# Side-chain requirements for an antibody against NifD

The site considered here mixes small helical side chains, which call for close nonpolar packing, with charged residues and a polar loop, which are costly to strip of water. A binder must cover the first kind of surface while offering suitable partners to the second. The target is the nitrogen fixation protein NifD from Nitrospirota, possibly a single domain of it, and the binder is an antibody Fv.

Target sequence: MKMIQAVIRTERFKTVEEALDKSGYSSLTTTMVMGRGHQKGLQVGSTHYTTLPKQMVWVVVEDDQVEKAVDIIATAAETGNIGDGKIFVLNVADVIRIRTRERGASAI

Starting Fv: VH: QVQLVQSGAEVKKPGSSVKVSCKASGGTLSDSAVSWVRQAPGQGLEWMGGITFYYGIANYAQKFQGRVTITADESTSTAYMELSSLRSEDTAVYYCARPVFDIETLTKTIIWGQGTMVTVSS VL: DIQMTQSPSTLSASVGDRVTITCRASQSISKALAWYQQKPGKAPKLLIYKASSLASGVPSRFSGSGSGTEFTLTISSLQPDDFATYYCQQRYSDDYTFGGGTKVEIK

Predicted starting complex, target first:
């Protein structure tokens, strides 16, 4: 099992969510984060911000679904400009459903 | 379907400026970007720059840095490209383009404006 | 910036031919390459993105391959609608440069 952890533009989240849902990956978790990339940041009036709001999305999938889910997220999230974000693929040792104590793939 | 409609053809004198508009109709632009590409008569494509609508962050090709300004007005769904200090070699068709994600196929494409002919002559 | 070199600049072919167009980058661009088709008097059309992904609505006779510095666009069986000029574009750097184009003409 792998966790796909995507850091994307906040304005692209709705499209990514819809793409994942259409593809059968309707169980996802999301939070807002502040990110700093190669980009110069944002100037608002006289204030320069070195980090920008980004949306973090993660979904746990079986190993054979990783490339499909990554392609869906990346294609839906991109604008083609610098600052489109990154996807991290992490190993997941186990998943445990709190209500039932089921473990592994059946608990996703 | 989203369409991009550009402003009309312009004839300009050397040393002046031109501002081309690119208005989106059908769908939202707040979550997207616009790129500008030009093509001189009988020549290839040149990327000029692009902008994302949400924060209005623009980036420019090195060739045009200092002469081009790309802006966006989210409230009117319109992007603008202004090119200053015009020369005869700036005579070209100027295109705007926008990425589009196709939810039905989970693939992308690009939609293009119809092009704006800018002629720079004495 | 990254220079993109296309070859050939002009190619004559017949309907049904397999056509291959190449694009070389002056430095590695990973898979950050797009292919476009353009007919006279028309805006370009995206064919391939990320070196090998087929854009929405593009026929499957078009395919792309390559990574790093060498890329190809292949048309498996040329159709009358495919006589056009083709451009590659790198999207790796901050300056998304195009290749010089390849004109595919009827033989």

All structures and changes in binding described here are predictions, and none comes from measurement. Residues are numbered sequentially along each chain, not by an antibody convention. Each variant is made from, and compared with, the template, meaning the best design up to that point.

## Around the target's Gly80–Asn81 loop

The heavy-chain replacement G50L, in CDR-H2, is predicted to boost binding. Glycine makes no steady contact, whereas leucine rests against target Asn81. Heavy-chain Ala33 also meets target Thr79, and the backbone of heavy-chain Ile57 gains a hydrogen bond to target Asn81. In exchange, light-chain Arg91 loses its hydrogen bond to target Gly80, light-chain Asp94 leaves target Ile82, and heavy-chain Lys108 stops packing against target Glu78. Leucine probably fills a gap beside the loop. This variant becomes the template.

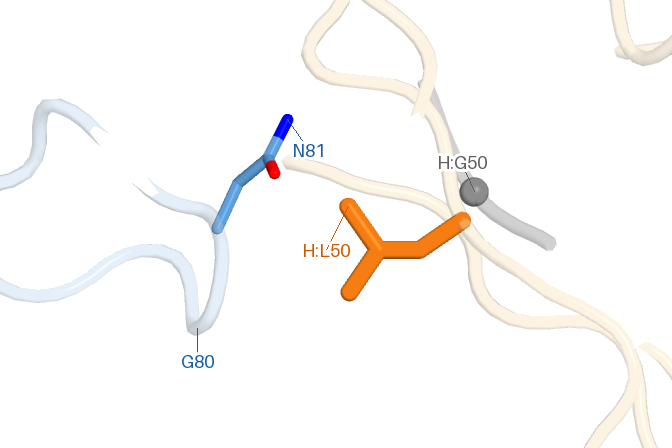
Heavy-chain G50L, with the old residue in gray, the new one in orange, and target Gly80 and Asn81 in blue. Each close-up shows one of several predicted models, with close polar atoms joined by dashes; the discussion ignores those that don't recur across predictions.

Light-chain Y96L, in CDR-L3, leaves predicted binding about the same. Tyrosine hydrogen-bonds to the backbone of target Gly80, which leucine only grazes. That bond apparently adds little net benefit, perhaps because water can take its place. The template keeps tyrosine.

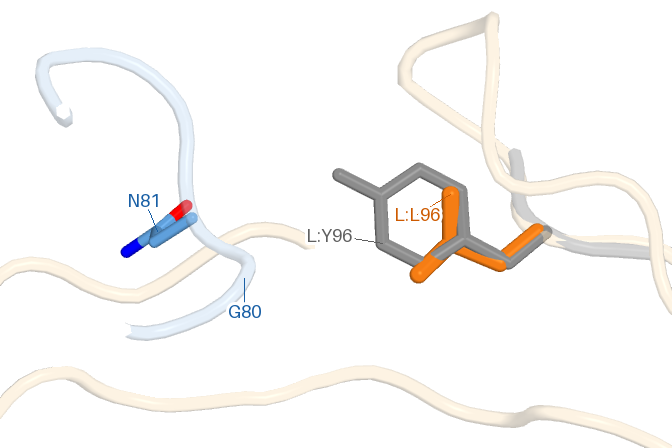
Light-chain Y96L beside target Gly80 and Asn81.

## CDR-H3 and the target helices

Heavy-chain F101H is strongly disfavored by the calculation. Phenylalanine lies across target Thr15, Ala19, Thr75 and Ala76, a helical surface rich in methyl groups. The histidine variant cannot be placed reliably on the target, so its contacts are unknown. A smaller, more polar ring is plausibly a poor match for this surface, and phenylalanine stays.

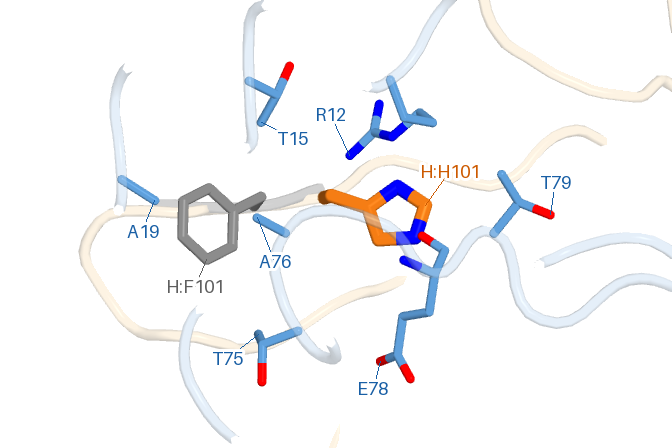
Heavy-chain F101H among target residues including Thr15, Ala19, Thr75 and Ala76.

For heavy-chain L106V, the predicted effect is negative. Leucine spans target Ala19 and Ile72, while the shorter valine reaches only Ile72. Elsewhere, light-chain Tyr49 loses contact with target Thr75, although heavy-chain Lys108 regains its packing against target Glu78. Reach across the helices seems to matter, and leucine is retained.

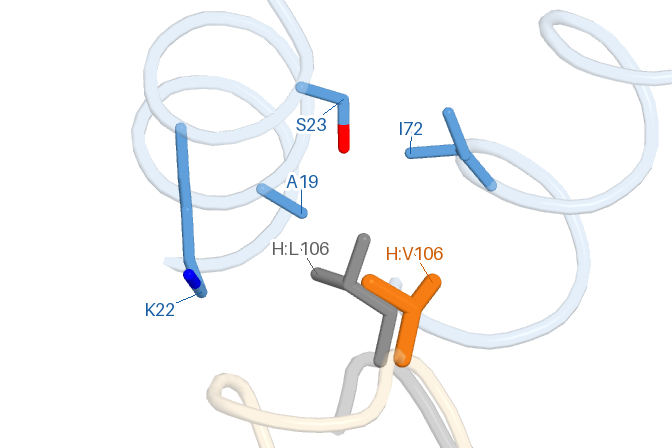
Heavy-chain L106V with target Ala19, Lys22, Ser23 and Ile72.

Heavy-chain I103H is predicted to diminish binding greatly. Isoleucine sits against target Glu18, Ala19 and Lys22, probably using the hydrocarbon stems of the charged residues as a nonpolar surface. No dependable arrangement of the complex emerges with histidine, so a mismatch in shape or polarity is only an inference. The template is unchanged.

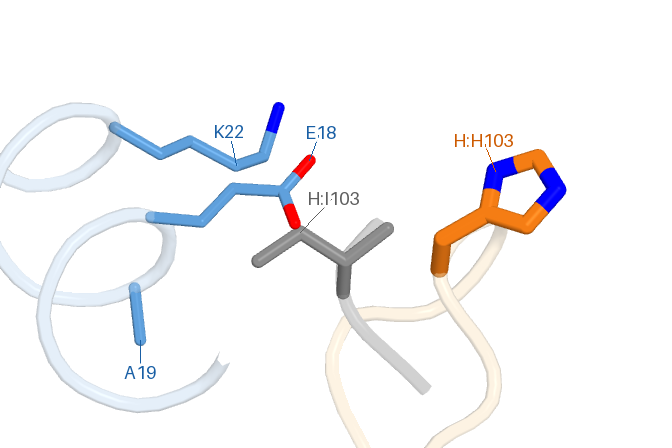
Heavy-chain I103H, laid onto the template's pose, near target Glu18, Ala19 and Lys22.

## CDR-H2 near target Arg9 and Asn81

The calculation strongly disfavors heavy-chain L50R. Leucine packs against target Asn81, but the arginine variant yields no trustworthy model of the complex. A long, charged side chain may be hard to accommodate and hydrate in this space. Leucine stays.

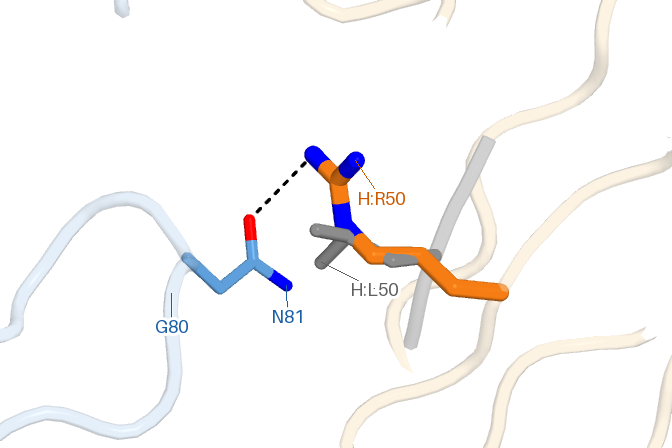
Heavy-chain L50R next to target Gly80 and Asn81.

Heavy-chain T52D is favored by the calculation. In the template, threonine hydrogen-bonds to target Asn81. Aspartate keeps that bond and adds packing and a salt bridge with target Arg9. Nearby, heavy-chain Tyr55 gains contact with target Leu52 and a hydrogen bond to the backbone of target Pro53. The short carboxylate likely suits this position because it complements the arginine while still serving the asparagine. The new template carries heavy-chain G50L and T52D.

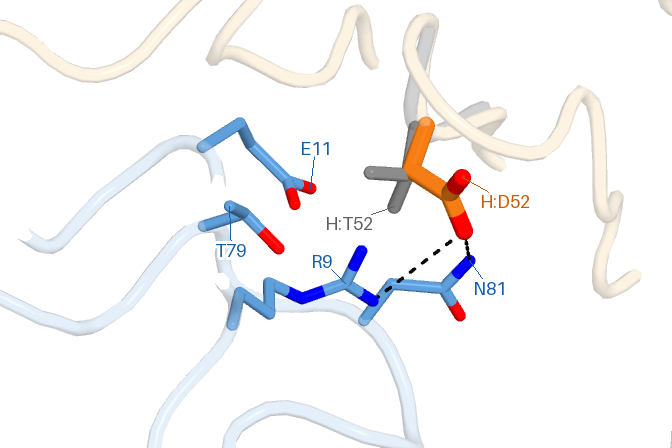
Heavy-chain T52D with target Arg9, Glu11, Thr79 and Asn81.

The predicted effect of heavy-chain Y55D is strongly negative. Tyrosine covers target Leu42 and Leu52 and bonds to the backbone of target Pro53. Aspartate trades these for a salt bridge with target Arg9 and a hydrogen bond to target Gln39. The packing of heavy-chain Asp52 shifts from target Arg9 to Asn81, heavy-chain Asp31 loses its backbone hydrogen bond to target Arg12, and heavy-chain Leu106 leaves target Ile72. The new polar contacts apparently cannot repay the lost nonpolar cover and wider disturbance, and tyrosine is kept.

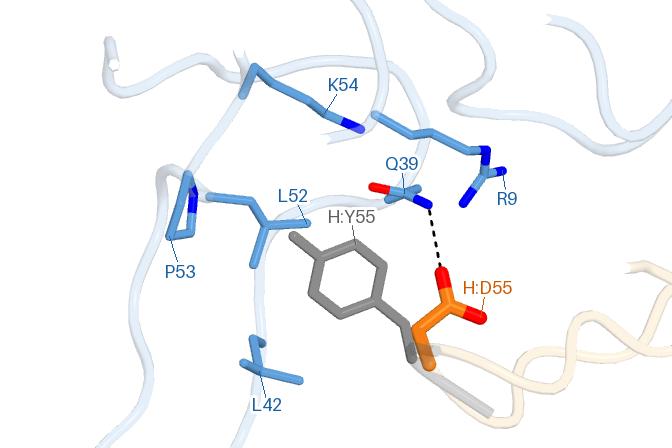
Heavy-chain Y55D among target residues including Arg9, Gln39, Leu42, Leu52 and Pro53.

Heavy-chain L50V is essentially neutral in the calculation. Valine rests against target Asn81 as leucine does, suggesting some latitude in the size of an aliphatic side chain here. The template retains leucine.

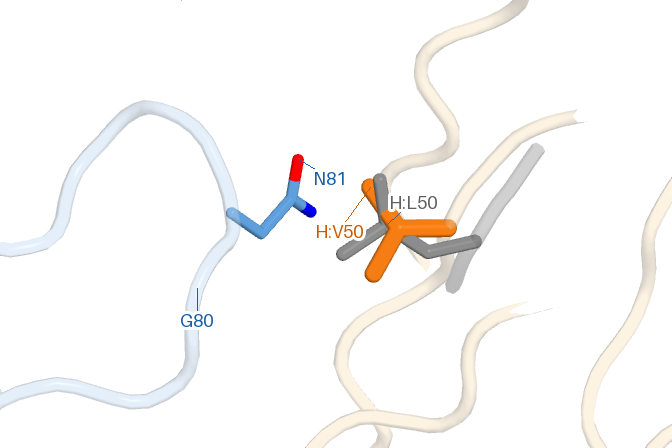
Heavy-chain L50V beside target Gly80 and Asn81.

## The heavy-chain rim and adjoining CDR-H2 contacts

Predicted binding is little changed by heavy-chain T107Q, in CDR-H3. Both threonine and glutamine merely brush target Thr75, so the longer side chain finds no new partner. The replacement is not carried forward.

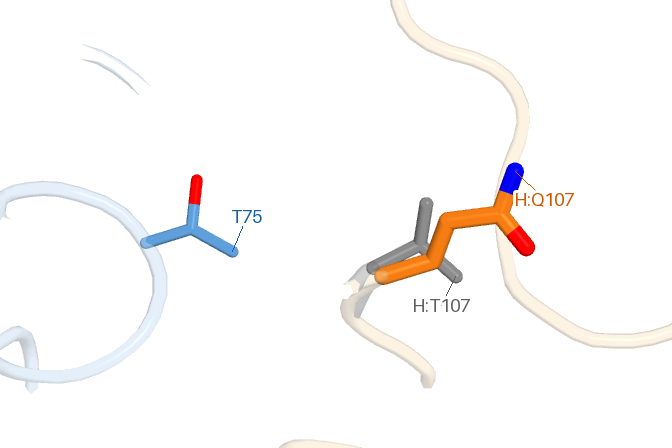
Heavy-chain T107Q near target Thr75.

Heavy-chain D52S is predicted to diminish binding. Serine hydrogen-bonds to target Asn81 and packs against it, but the salt bridge and packing with target Arg9 disappear. Heavy-chain Tyr55 also loses its bond to the backbone of target Pro53. Because serine and threonine both bond to the asparagine yet fall short of aspartate, the advantage probably comes from engaging the arginine. Aspartate stays.

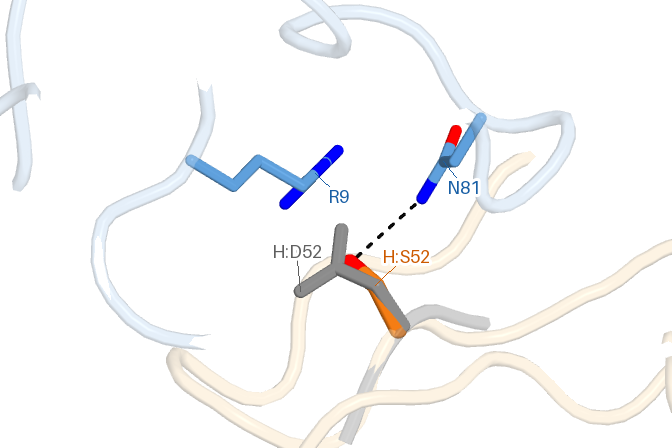
Heavy-chain D52S with target Arg9 and Asn81.

The calculation shows no clear preference for heavy-chain Y54M, in CDR-H2. Methionine lies against target Glu11 just as tyrosine does, so this contact appears to need neither the ring nor its hydroxyl. The template keeps tyrosine.

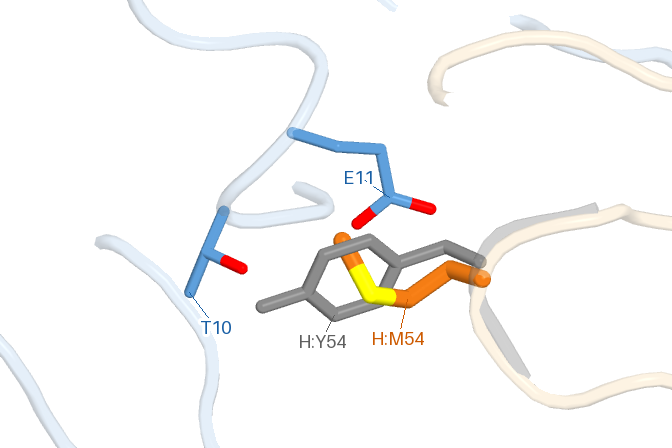
Heavy-chain Y54M beside target Thr10 and Glu11.

Heavy-chain L50Q has a large negative predicted effect. Glutamine preserves the packing against target Asn81 and adds a hydrogen bond to it, but heavy-chain Asp52 and Ile57 lose their own bonds to that residue. Heavy-chain Asp52 also comes close to the like-charged target Glu11, while heavy-chain Lys108 gains packing against target Glu78. The new amide seems to disrupt a polar network that leucine and valine leave intact. The replacement is set aside.

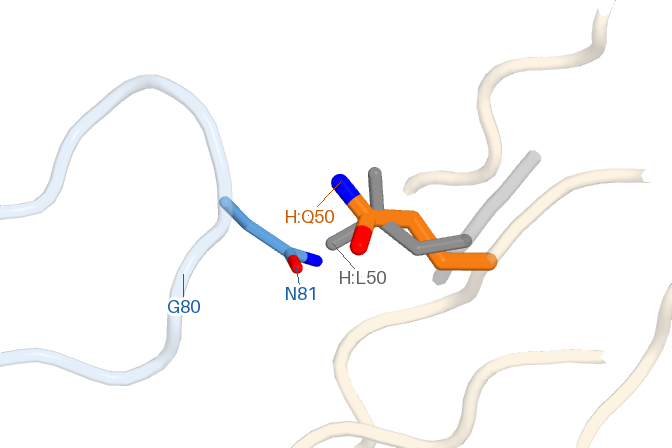
Heavy-chain L50Q next to target Gly80 and Asn81.

With heavy-chain S30D, in CDR-H1, predicted binding holds roughly steady. Serine and aspartate each make only glancing contact with target Glu11, and the added charge is probably too peripheral to be repelled much. Serine is retained.

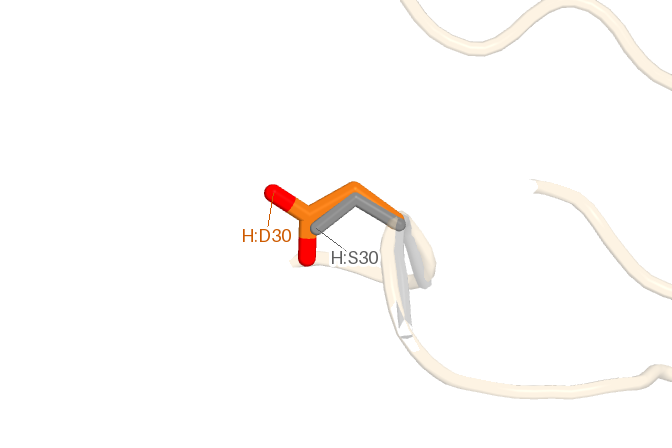
Heavy-chain S30D, with no target residue close enough to be drawn.

## The helical surface around target Ala19

Heavy-chain I103W is heavily disfavored by the calculation. Tryptophan keeps isoleucine's contacts with target Glu18 and Ala19 and extends to target Thr15, while packing against target Lys22 gives way to a backbone hydrogen bond. These contacts do not explain so large a penalty, though the bulky ring may fit less well than a compact branched chain. Isoleucine stays.

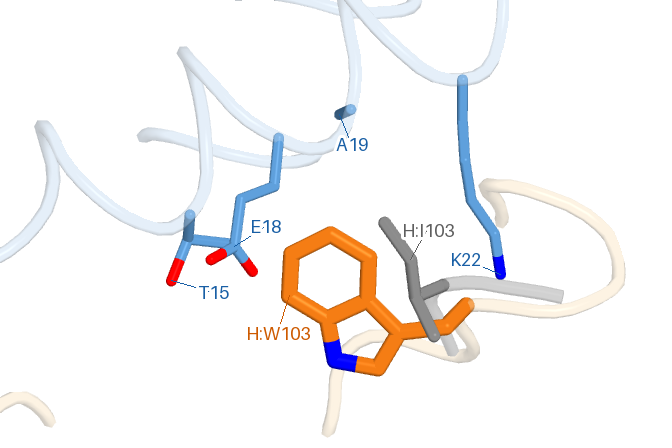
Heavy-chain I103W with target Thr15, Glu18, Ala19 and Lys22.

For heavy-chain L106Q, the prediction is diminished binding. Like leucine, glutamine contacts target Ala19 and Ile72, and it adds hydrogen bonds to target Ser23 and the backbone of target Ala19. Removing water from the amide may cost more than those bonds return. The template keeps leucine.

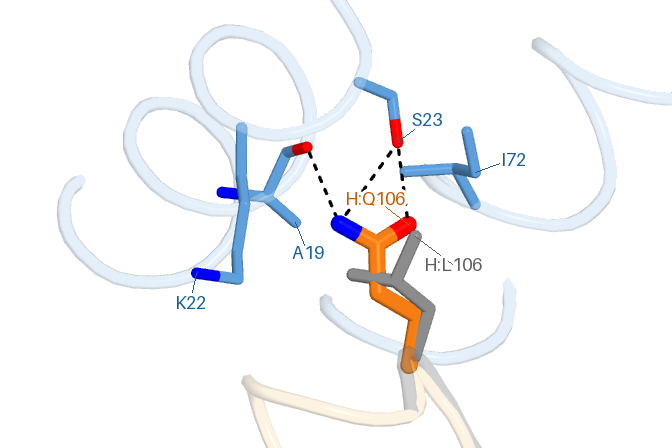
Heavy-chain L106Q among target Ala19, Lys22, Ser23 and Ile72.

Heavy-chain F101L is predicted to diminish binding sharply. Of the target patch formed by Thr15, Ala19, Thr75 and Ala76, leucine reaches only Ala76. Heavy-chain Pro99 parts from target Thr79, and light-chain Tyr49 from target Thr75. Heavy-chain Lys108 settles against target Thr75 and Glu78, and heavy-chain Asp52 approaches the like charge of target Glu11. Nonpolar character alone appears insufficient without the breadth of the phenyl ring, and phenylalanine is retained.

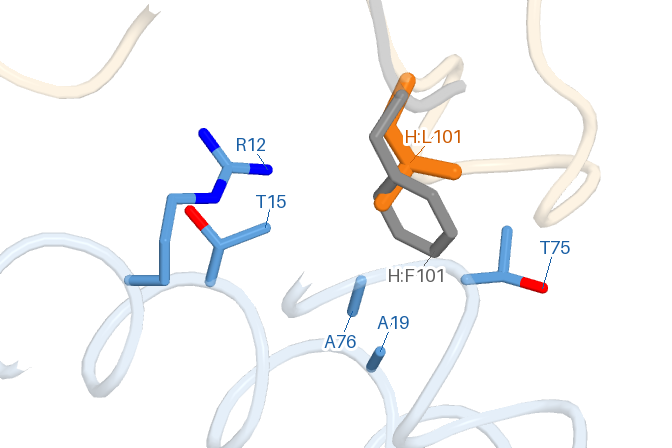
Heavy-chain F101L with target Arg12, Thr15, Ala19, Thr75 and Ala76.

Heavy-chain F101H, now made in the template containing heavy-chain Asp52, is again strongly disfavored by the calculation. Phenylalanine's packing across the helices gives way to a complex too uncertain to interpret. The salt bridge in CDR-H2 does not appear to make histidine tolerable here, and the template stands.

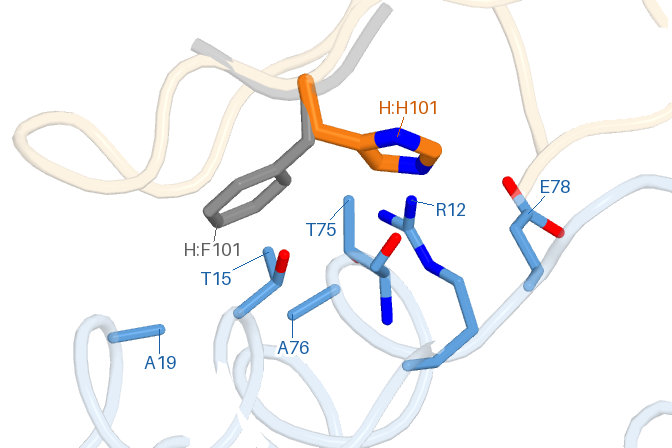
Heavy-chain F101H, laid onto the template's pose, near target residues including Thr15, Ala19, Thr75 and Ala76.

## The interface as a whole

The best design overall carries heavy-chain G50L and T52D with an unchanged light chain. The calculation strongly favors it over the starting Fv, and its interface is predicted with moderate confidence.

Final Fv: VH: QVQLVQSGAEVKKPGSSVKVSCKASGGTLSDSAVSWVRQAPGQGLEWMGLIDFYYGIANYAQKFQGRVTITADESTSTAYMELSSLRSEDTAVYYCARPVFDIETLTKTIIWGQGTMVTVSS VL: DIQMTQSPSTLSASVGDRVTITCRASQSISKALAWYQQKPGKAPKLLIYKASSLASGVPSRFSGSGSGTEFTLTISSLQPDDFATYYCQQRYSDDYTFGGGTKVEIK

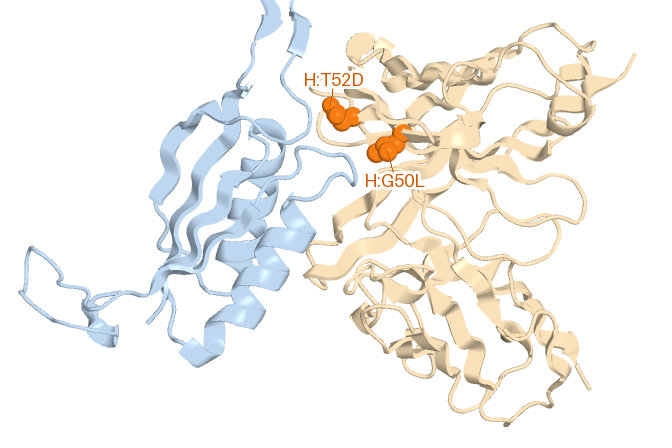
The final complex, with the target in pale blue, the binder in pale orange, and heavy-chain Leu50 and Asp52 as orange spheres.

On the target helices, the predictions favor closely fitted nonpolar side chains from CDR-H3: a phenyl ring at heavy-chain position 101, a compact isoleucine at 103, and a leucine at 106 that spans target Ala19 and Ile72. In CDR-H2, they favor leucine or valine at heavy-chain position 50, an aspartate at 52 that engages target Arg9 and Asn81, and a tyrosine at 55 over the leucines of the target's strands.

Heavy-chain positions 30, 54 and 107 and light-chain position 96 each tolerate the replacement tried. Modelled salt bridges join heavy-chain Asp31 to target Arg12, heavy-chain Glu104 to target Lys22, and both heavy-chain Lys108 and light-chain Lys50 to target Glu78, but their contributions are untested.

The predictions argue against shrinking heavy-chain residues 101 or 106, placing a ring at 103, removing the charge at 52, or putting polar or charged groups in place of the packing side chains at 50, 55, 101 and 106. They favor a new polar contact at this site when it preserves the surrounding packing and hydrogen bonds.